Engineer: The target is a polymorphic toxin type 50 domain-containing protein from Gammaproteobacteria.

Target sequence: MGDKDRLPVNIYDINQLKPGALDADGEPLKDGGGIAKYKINKGQQNKHIEGTNEYKIASEANLNKSILIVSPDSLLPKLGTGQQVGNTPVGNPGSKERINYGHNIGNYIDPRTGVSTPTTNGIVHYGKNGVHIVPARPSE

Starting 90-residue minibinder: MSKKELKEAKKRTFLLLKSILDDNGLGKESDKTIKKVVKILEKFLRQNPGISEEEFAKFIKKLLAENFKGFEPFEQEAEEIMAHIERLFQ

In silico complex, binder last:
């Protein structure tokens, strides 16, 4: 531990090196990370959560929407760690990010067959008023 | 396919596209524009019966970007739209 106190590092390098890390000024990273800036957009997220009105409408129309089975808030710590999808830089409104969470977050539903498959992958949709996570086709 | 089944399949495709647009921050796009896009997709698929899924997905992405500002569908969204519009030809 002694060696880390001697180096000028930027705030994000220290975040990547340690759990509960401090920035270069010795302050907690809670406000410096993307986590504190983004909240779940519940209206959009609910289309992917069983038991909500939004999901019921989609299900009754047979839209085959994917289903998130974990707390959406539990997925916020990984924002910014995935692969950019599309041409908009991750974090800007309209951007998307693919994240492999390493554990089952829900079910991908095949749009043609309706077959349900567990997945560890999600697509984060960034918007002006929050984010939501859509379970995505599993990795091979 | 009966007239009732065709109407329901078109309604389902419309609702899917509206849901996907909402996921992309475009939930207030007009129903008229969405219906126009569904009609264009139907016509294109009818006129190109041998089209590959990859080529149709490229057409879907281009058409959506042209008609809905800021829309960047990803592969899974295009596949969902393809799956539902294809049902109109069953």
């Amino acid at each position: 531990m002694g060696d880390k106190d001697r180096l000028p590092v930027n705030i994000y390098d220290i975040n990547q090196l340690k759990p509960g890390a401090l920035d270069a000024d010795g302050e907690p990273l809670k406000d410096g990370g993307g986590i504190a800036k983004y909240k779940i957009n519940k209206g959009q997220q609910n289309k992917h959560i069983e038991g909500t009105n939004e999901y019921k409408i989609a299900s009754e129309a047979n839209l085959n929407k994917s289903i998130l089975i974990v707390s959406p808030d539990s997925l916020l710590p990984k924002l910014g760690t995935g692969q950019q999808v599309g041409n908009t830089p991750v974090g800007n409104p309209g951007s998307k990010e693919r994240i492999n969470y390493g554990h089952n977050i829900g079910n991908y539903i095949d749009p043609r067959t309706g077959v349900s498959t567990p997945t560890t992958n999600g697509i984060v949709h960034y918007g002006k008023n929050g984010v939501h996570i859509v379970p995505a086709r599993p990795s091979e | 396919m009966s007239k009732k089944e065709l109407k329901e399949a078109k309604k389902r495709t419309f609702l899917l596209l509206k849901s996907i647009l909402d996921d992309n921050g475009l939930g207030k796009e007009s129903d008229k524009t969405i219906k126009k896009v569904v009609k264009i997709l139907e016509k294109f698929l009818r006129q190109n019966p041998g089209i590959s899924e990859e080529e149709f997905a490229k057409f879907i992405k281009k058409l959506l970007a042209e008609n809905f500002k800021g829309f960047e569908p990803f592969e899974q969204e295009a596949e969902e739209i393809m799956a539902h519009i294809e049902r109109l030809f069953q």

What is the site like?

Analyst: The target offers positive side chains at K47, K65, K96, R112 and R137, nonpolar surface at L63, V85, P111 and I123, and histidines H125 and H132. Every structure and outcome here is a computed prediction, not a laboratory measurement.

Engineer: Each trial modifies the current lead, initially the starting design. Would L15E, P73Q, F74W and E77D hurt its grip?

Analyst: Yes, predicted binding weakens sharply. Binder F74 originally rests against target V85, K96 and I123, while binder E77 pairs with that lysine. Tryptophan may crowd the patch and aspartate may fall short, but the variant has no reliable placement to examine.

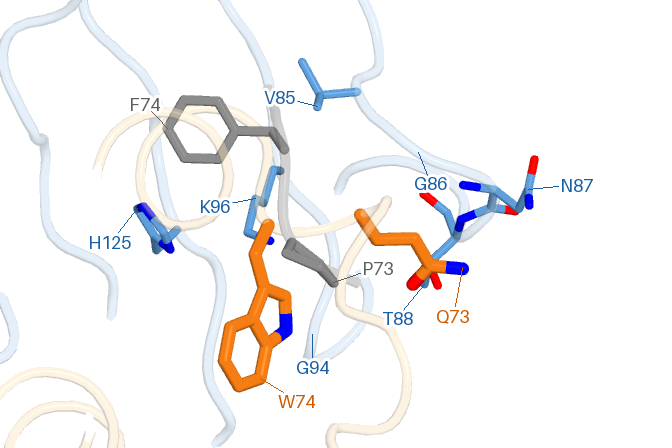
P73Q and F74W overlaid on the earlier pose near target V85 and K96, with old side chains gray, new ones orange and target residues blue. These views use one predicted model apiece and draw its polar contacts as dashes; a bond that most other predictions lack is treated as absent in the text.

Engineer: Does the S19Y, D22Y, A83Y and R87D variant bind more tightly?

Analyst: No, modelled binding is far weaker. In the lead, binder S19 and D22 make polar contacts around target K47, and binder A83 nestles against target P111 and R112. Tyrosines may be too bulky there, though no substitution is isolated.

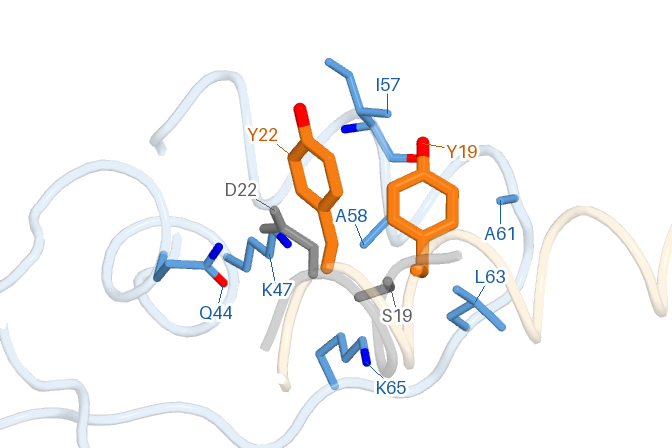
S19Y and D22Y near target Q44, K47 and K65.

Engineer: Is E80N an improvement?

Analyst: No, it's a predicted step backward. Asparagine still touches target P111, and binder E72 gains a hydrogen bond to target N87. However, binder S19 loses its backbone hydrogen bond to target K47, and binder H84 leaves target L63, suggesting a wider shift.

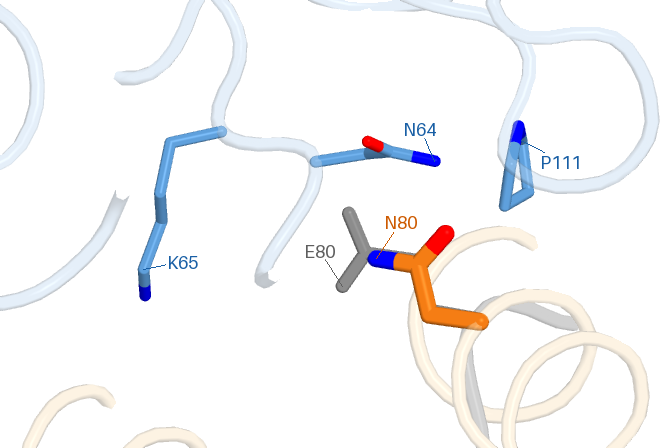
E80N near target K65 and P111.

Engineer: If the binder carried R12A, L16P, P73K and H84L, would binding get stronger?

Analyst: No, it's expected to weaken greatly. In the lead, binder R12 touches target A61, while binder L16 and H84 meet target L63. Proline could disrupt the first helix, and leucine cannot replace histidine's hydrogen bond to the target's N62 backbone.

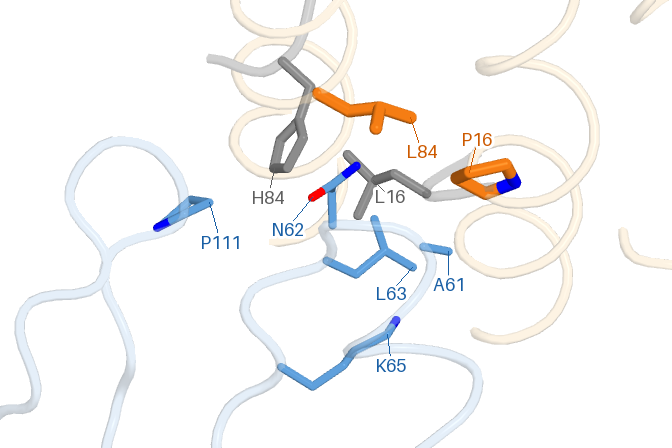
H84L and L16P near target N62 and L63.

Engineer: Would L15M, P73Y, A83D and E86K hurt the grip?

Analyst: Yes, severely, in the prediction. E86K reverses a charge paired with target R112, and A83D puts a carboxylate where a methyl group meets target P111. Either could contribute.

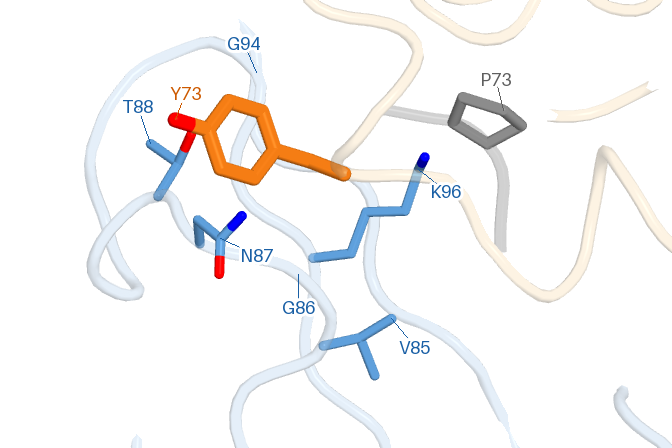
P73Y overlaid on the earlier pose near target N87 and K96.

Engineer: Does the N24Q, P73D and E79D variant bind more tightly?

Analyst: No, computed binding is much weaker. Binder N24 originally hydrogen-bonds to target K96, and binder E79 forms a salt bridge with target R137. Their replacements keep the chemistry but alter the reach, while losing proline may loosen the binder's loop.

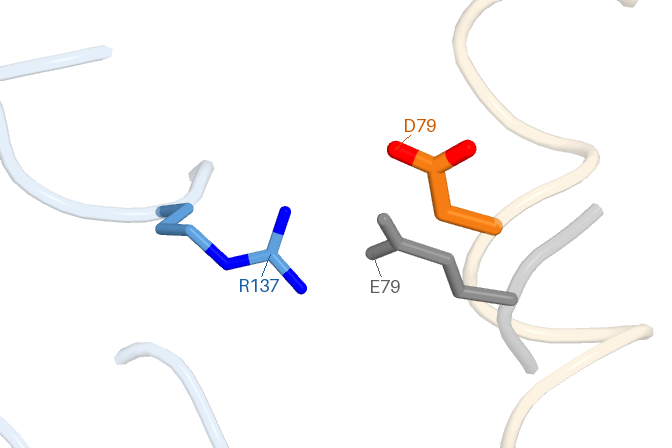
E79D overlaid on the earlier pose beside target R137.

Engineer: Is D23I with E72S and F74V an improvement?

Analyst: No, it's a large predicted setback. Isoleucine cannot keep binder D23's salt bridges to target K47 and K65. The smaller loop residues may also lose touch with target V85, N87 and T88.

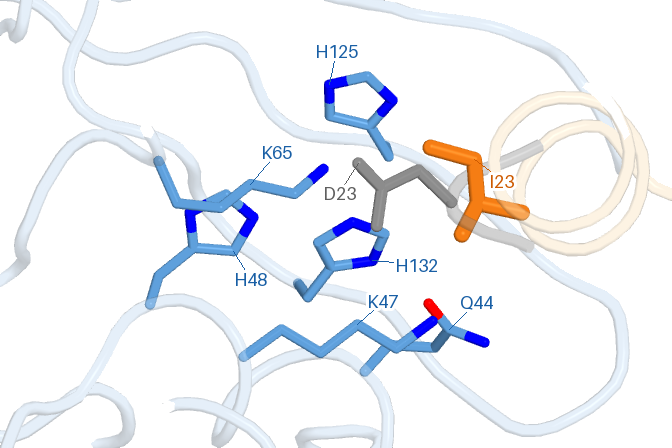
D23I near target K47, K65 and H132.

Engineer: With L16F, D22L and E79H, would binding get stronger?

Analyst: No, it should weaken substantially, according to the model. The acids pairing with target K47 and R137 disappear, and a larger ring must fit beside target L63. Their separate costs are unknown.

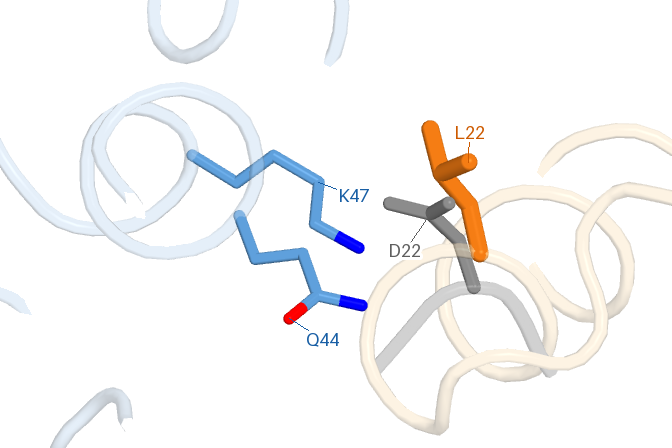
D22L overlaid on the earlier pose near target Q44 and K47.

Engineer: Would E80K alone hurt the grip?

Analyst: Yes, predicted binding falls steeply, leaving no dependable arrangement. Binder E80's contact with target P111 doesn't explain that by itself. Since neutral asparagine hurts and positive lysine hurts more, I infer that negative charge suits this spot near target K65.

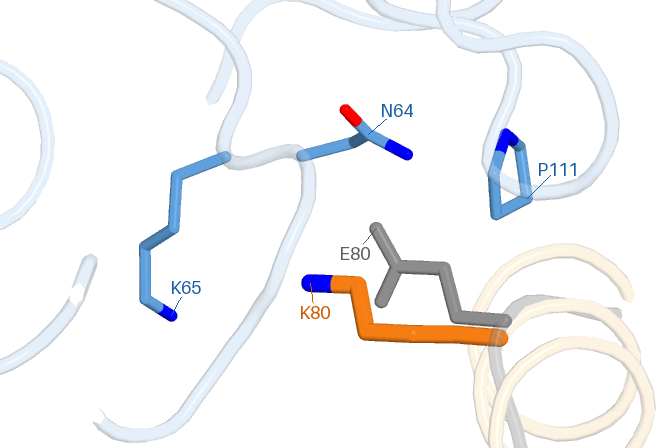
E80K near target N64, K65 and P111.

Engineer: Does D23I by itself bind more tightly?

Analyst: No, modelled binding is far weaker. Aspartate pairs with target K47 and K65 and hydrogen-bonds to target H132. A branched hydrocarbon probably fits poorly among those polar groups, and this substitution suffices for a large loss without the loop changes.

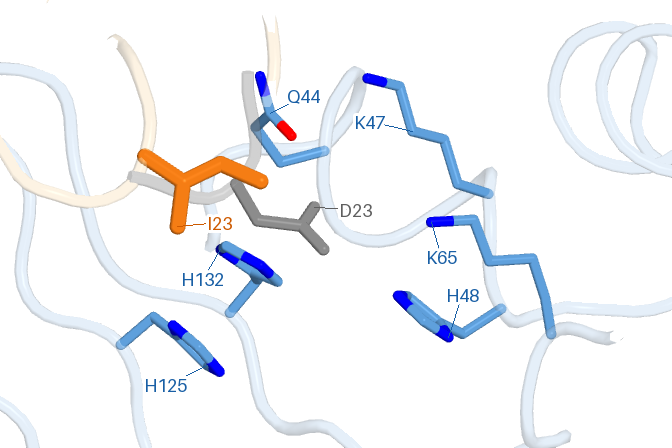
D23I beside target K47, H125 and H132.

Engineer: Is D23N with E72I, H84F and R87L an improvement?

Analyst: No, the prediction is far worse. Asparagine removes the charge facing target K47 and K65. E72I and H84F also remove side chains that hydrogen-bond to the target backbone at N87 and N62, so the cause is unresolved.

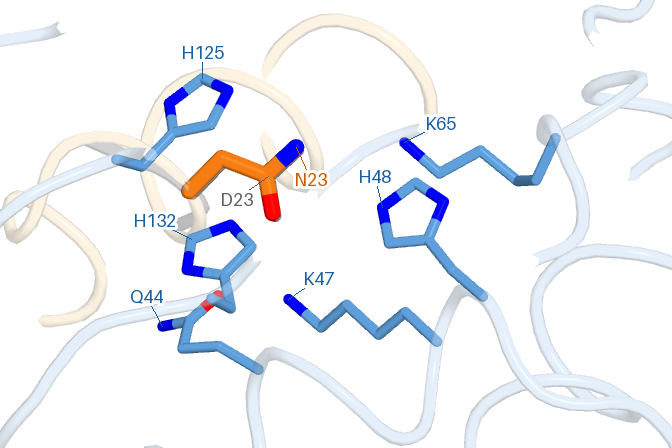
D23N near target K47, K65 and H132.

Engineer: If the binder carried F74I, would binding get stronger?

Analyst: Yes, it's predicted to strengthen, and this becomes the current lead. Isoleucine keeps the loop's contacts with target V85, K96 and I123. Elsewhere, binder R87 gains a hydrogen bond to the target's P111 backbone, while binder H84 loses contact with target L63. The smaller side chain may let the binder settle differently.

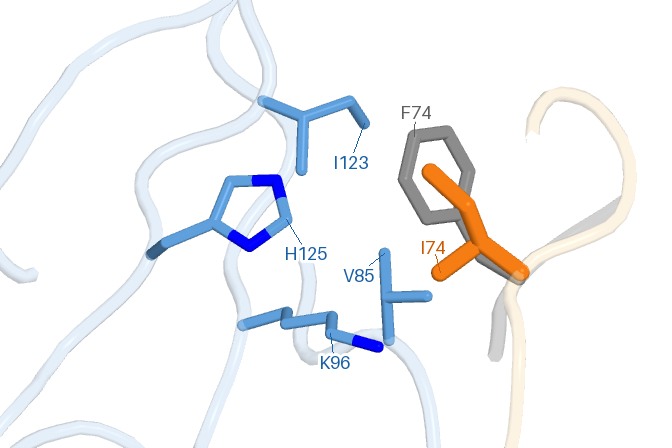
F74I near target V85, K96 and I123.

Engineer: Would S19D hurt that lead's grip?

Analyst: No, predicted binding holds about steady, so the lead stays. Serine's hydrogen bonds to target K47 and K65 become salt bridges, with added contact to target L63. The cost of stripping water from a carboxylate may offset the attraction.

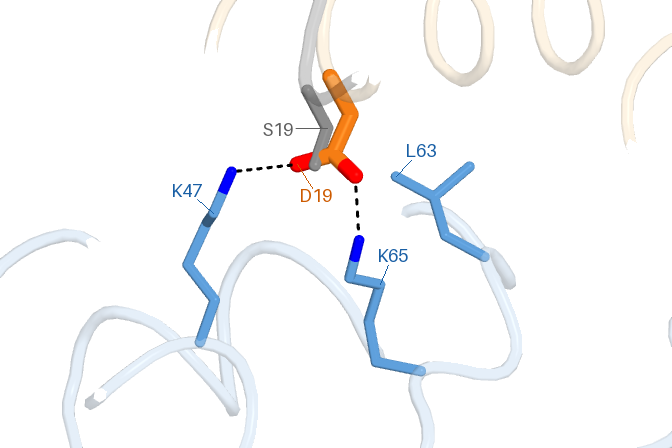
S19D near target K47, L63 and K65.

Engineer: Does S19D combined with I74D, M82A and F89V bind more tightly?

Analyst: Yes, in the model it does, and all four carry forward. Binder D19 again pairs with target K47 and K65. Binder D74 trades contact with target V85 and I123 for a salt bridge to target K96, although binder E53 loses its bridge to target R112. Binder residue 82 only grazes the target, and 89 makes no lasting contact. Since S19D alone is neutral, I74D is a plausible contributor, but it isn't isolated.

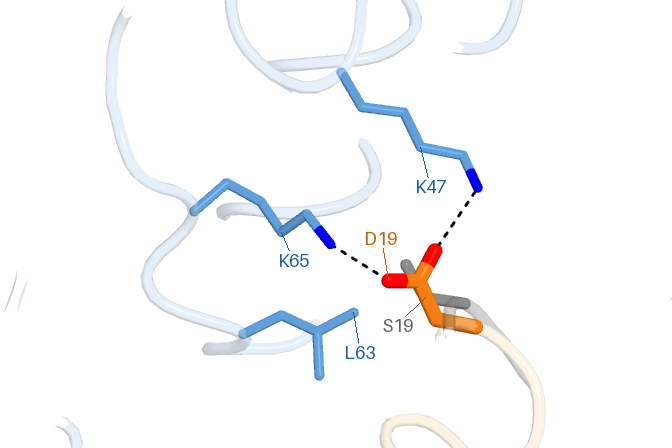
S19D beside target K47 and K65.

Engineer: Is L15F with D19L and D23S an improvement?

Analyst: Yes, a predicted improvement, and it becomes the current lead. On the first helix, binder F15 lies against target I57, A61 and L63, a patch leucine hardly reached. Binder L19 and S23 give up the lysine salt bridges, but serine hydrogen-bonds to target H125 and H132. Binder R12 and H84 gain contact with target L63, and binder E53 regains its bridge. Better nonpolar coverage may outweigh the lost charges.

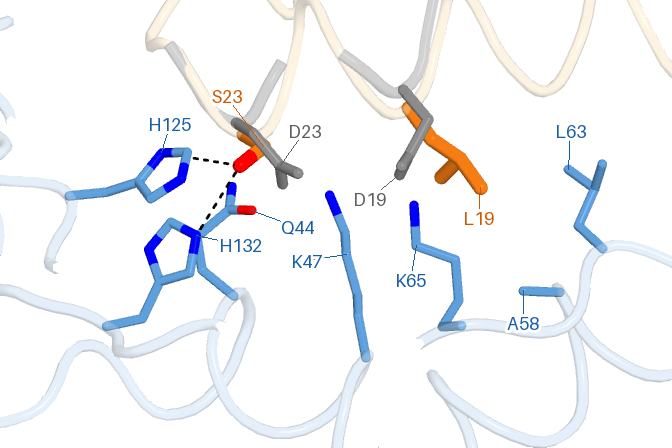
D23S and D19L near target K47, L63, H125 and H132.

Engineer: If that binder carried E72N, would binding get stronger?

Analyst: No, it's expected to weaken drastically, with no trustworthy docking. Binder E72 hydrogen-bonds from its loop to the target's N87 backbone. Asparagine is shorter and neutral, so reach, charge or both may matter.

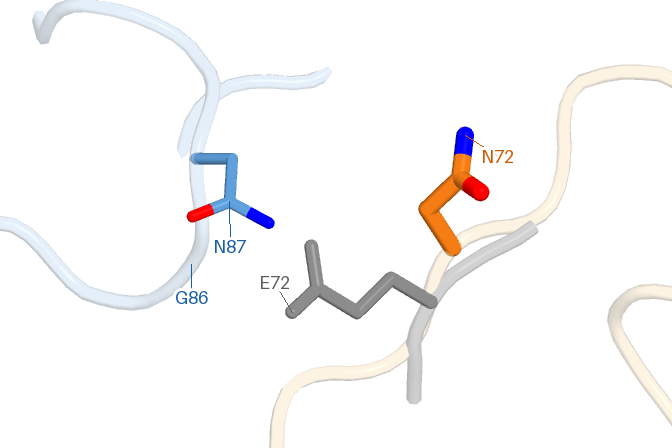
E72N overlaid on the earlier pose near target G86 and N87.

Engineer: Would Q76H, E80V and E86D hurt the grip?

Analyst: Yes, predicted binding drops heavily. Binder Q76 fits against target Y108, I123 and A136 and hydrogen-bonds to the target's R137 backbone, which histidine may not reproduce. The same helix also loses E80's charge and shortens the acid reaching target R112.

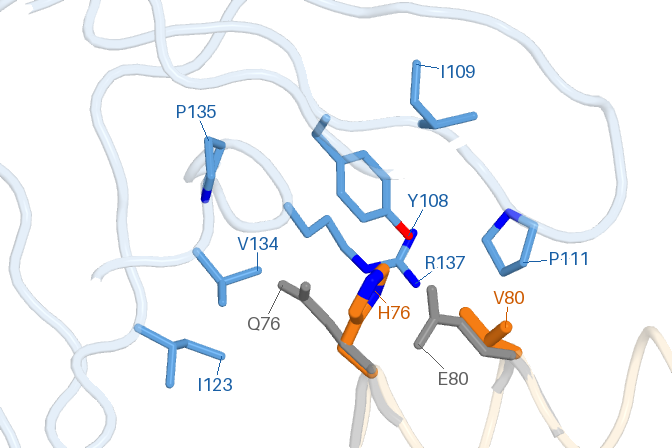
Q76H and E80V overlaid on the earlier pose near target Y108, P111 and R137.

Engineer: Does the L16M, N24L, D74M and Q76F variant bind more tightly?

Analyst: No, computed binding is much weaker. Binder N24 and D74 lose the polar groups that engage target K96, and phenylalanine lacks glutamine's hydrogen-bonding amide. Extra nonpolar surface apparently doesn't compensate.

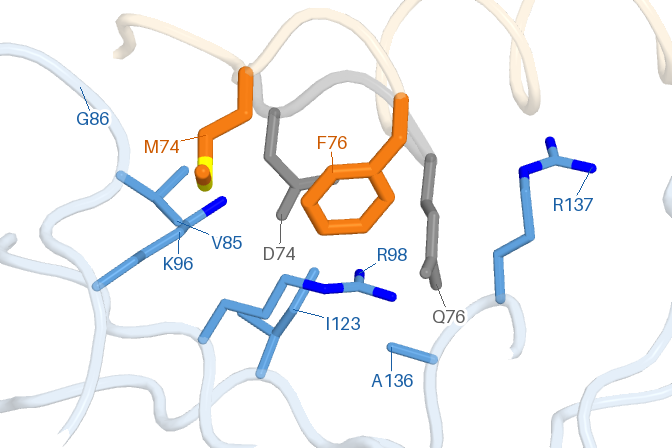
Q76F and D74M overlaid on the earlier pose near target K96, I123 and R137.

Engineer: Is S23Y with N24E and Q76E an improvement?

Analyst: No, it's a major step backward in the prediction. Tyrosine may crowd the target histidines that serine engages, and Q76E removes a hydrogen-bond donor near the target's R137 backbone. Any attraction between binder E24 and target K96 seems insufficient.

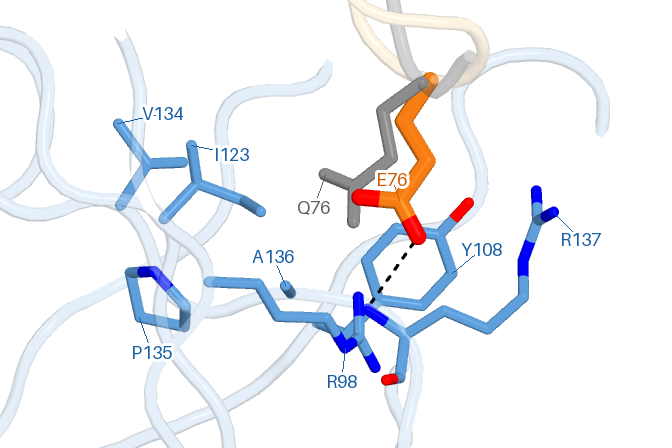
Q76E near target Y108, I123 and R137.

Engineer: Which design is best overall?

Analyst: The one carrying L15F, S19L, D23S, F74D, M82A and F89V relative to the start. Its predicted binding is far better, and its interface is confidently modelled.

Final sequence: MSKKELKEAKKRTFFLLKLILDSNGLGKESDKTIKKVVKILEKFLRQNPGISEEEFAKFIKKLLAENFKGFEPDEQEAEEIAAHIERLVQ

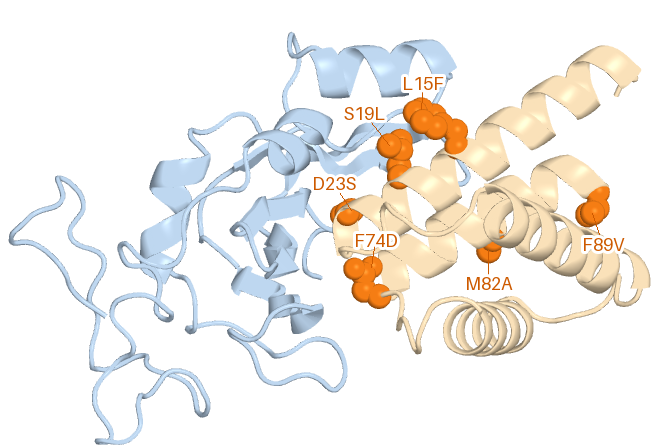
The final complex, with the target pale blue, the binder pale orange and substituted side chains as orange spheres.

Engineer: What does this target want from a binder?

Analyst: The predictions favor nonpolar binder residues F15 and L16 around target L63, and a small polar residue at binder position 23 beside the target histidines. They favor acids at binder 22 for target K47, 74 and 77 for target K96, 79 for target R137, and 53 and 86 for target R112, although isoleucine also suits 74. Binder N24 and Q76 supply hydrogen bonds, and A83 stays compact. Most of these preferences rest on contacts and grouped substitutions.

The clearest warnings come from single substitutions in the binder: keep glutamate at 72 and 80, and avoid isoleucine at 23. More tentatively, avoid proline in the first helix and bulky rings at polar contacts. As S19D shows, extra salt bridges need not improve predicted binding.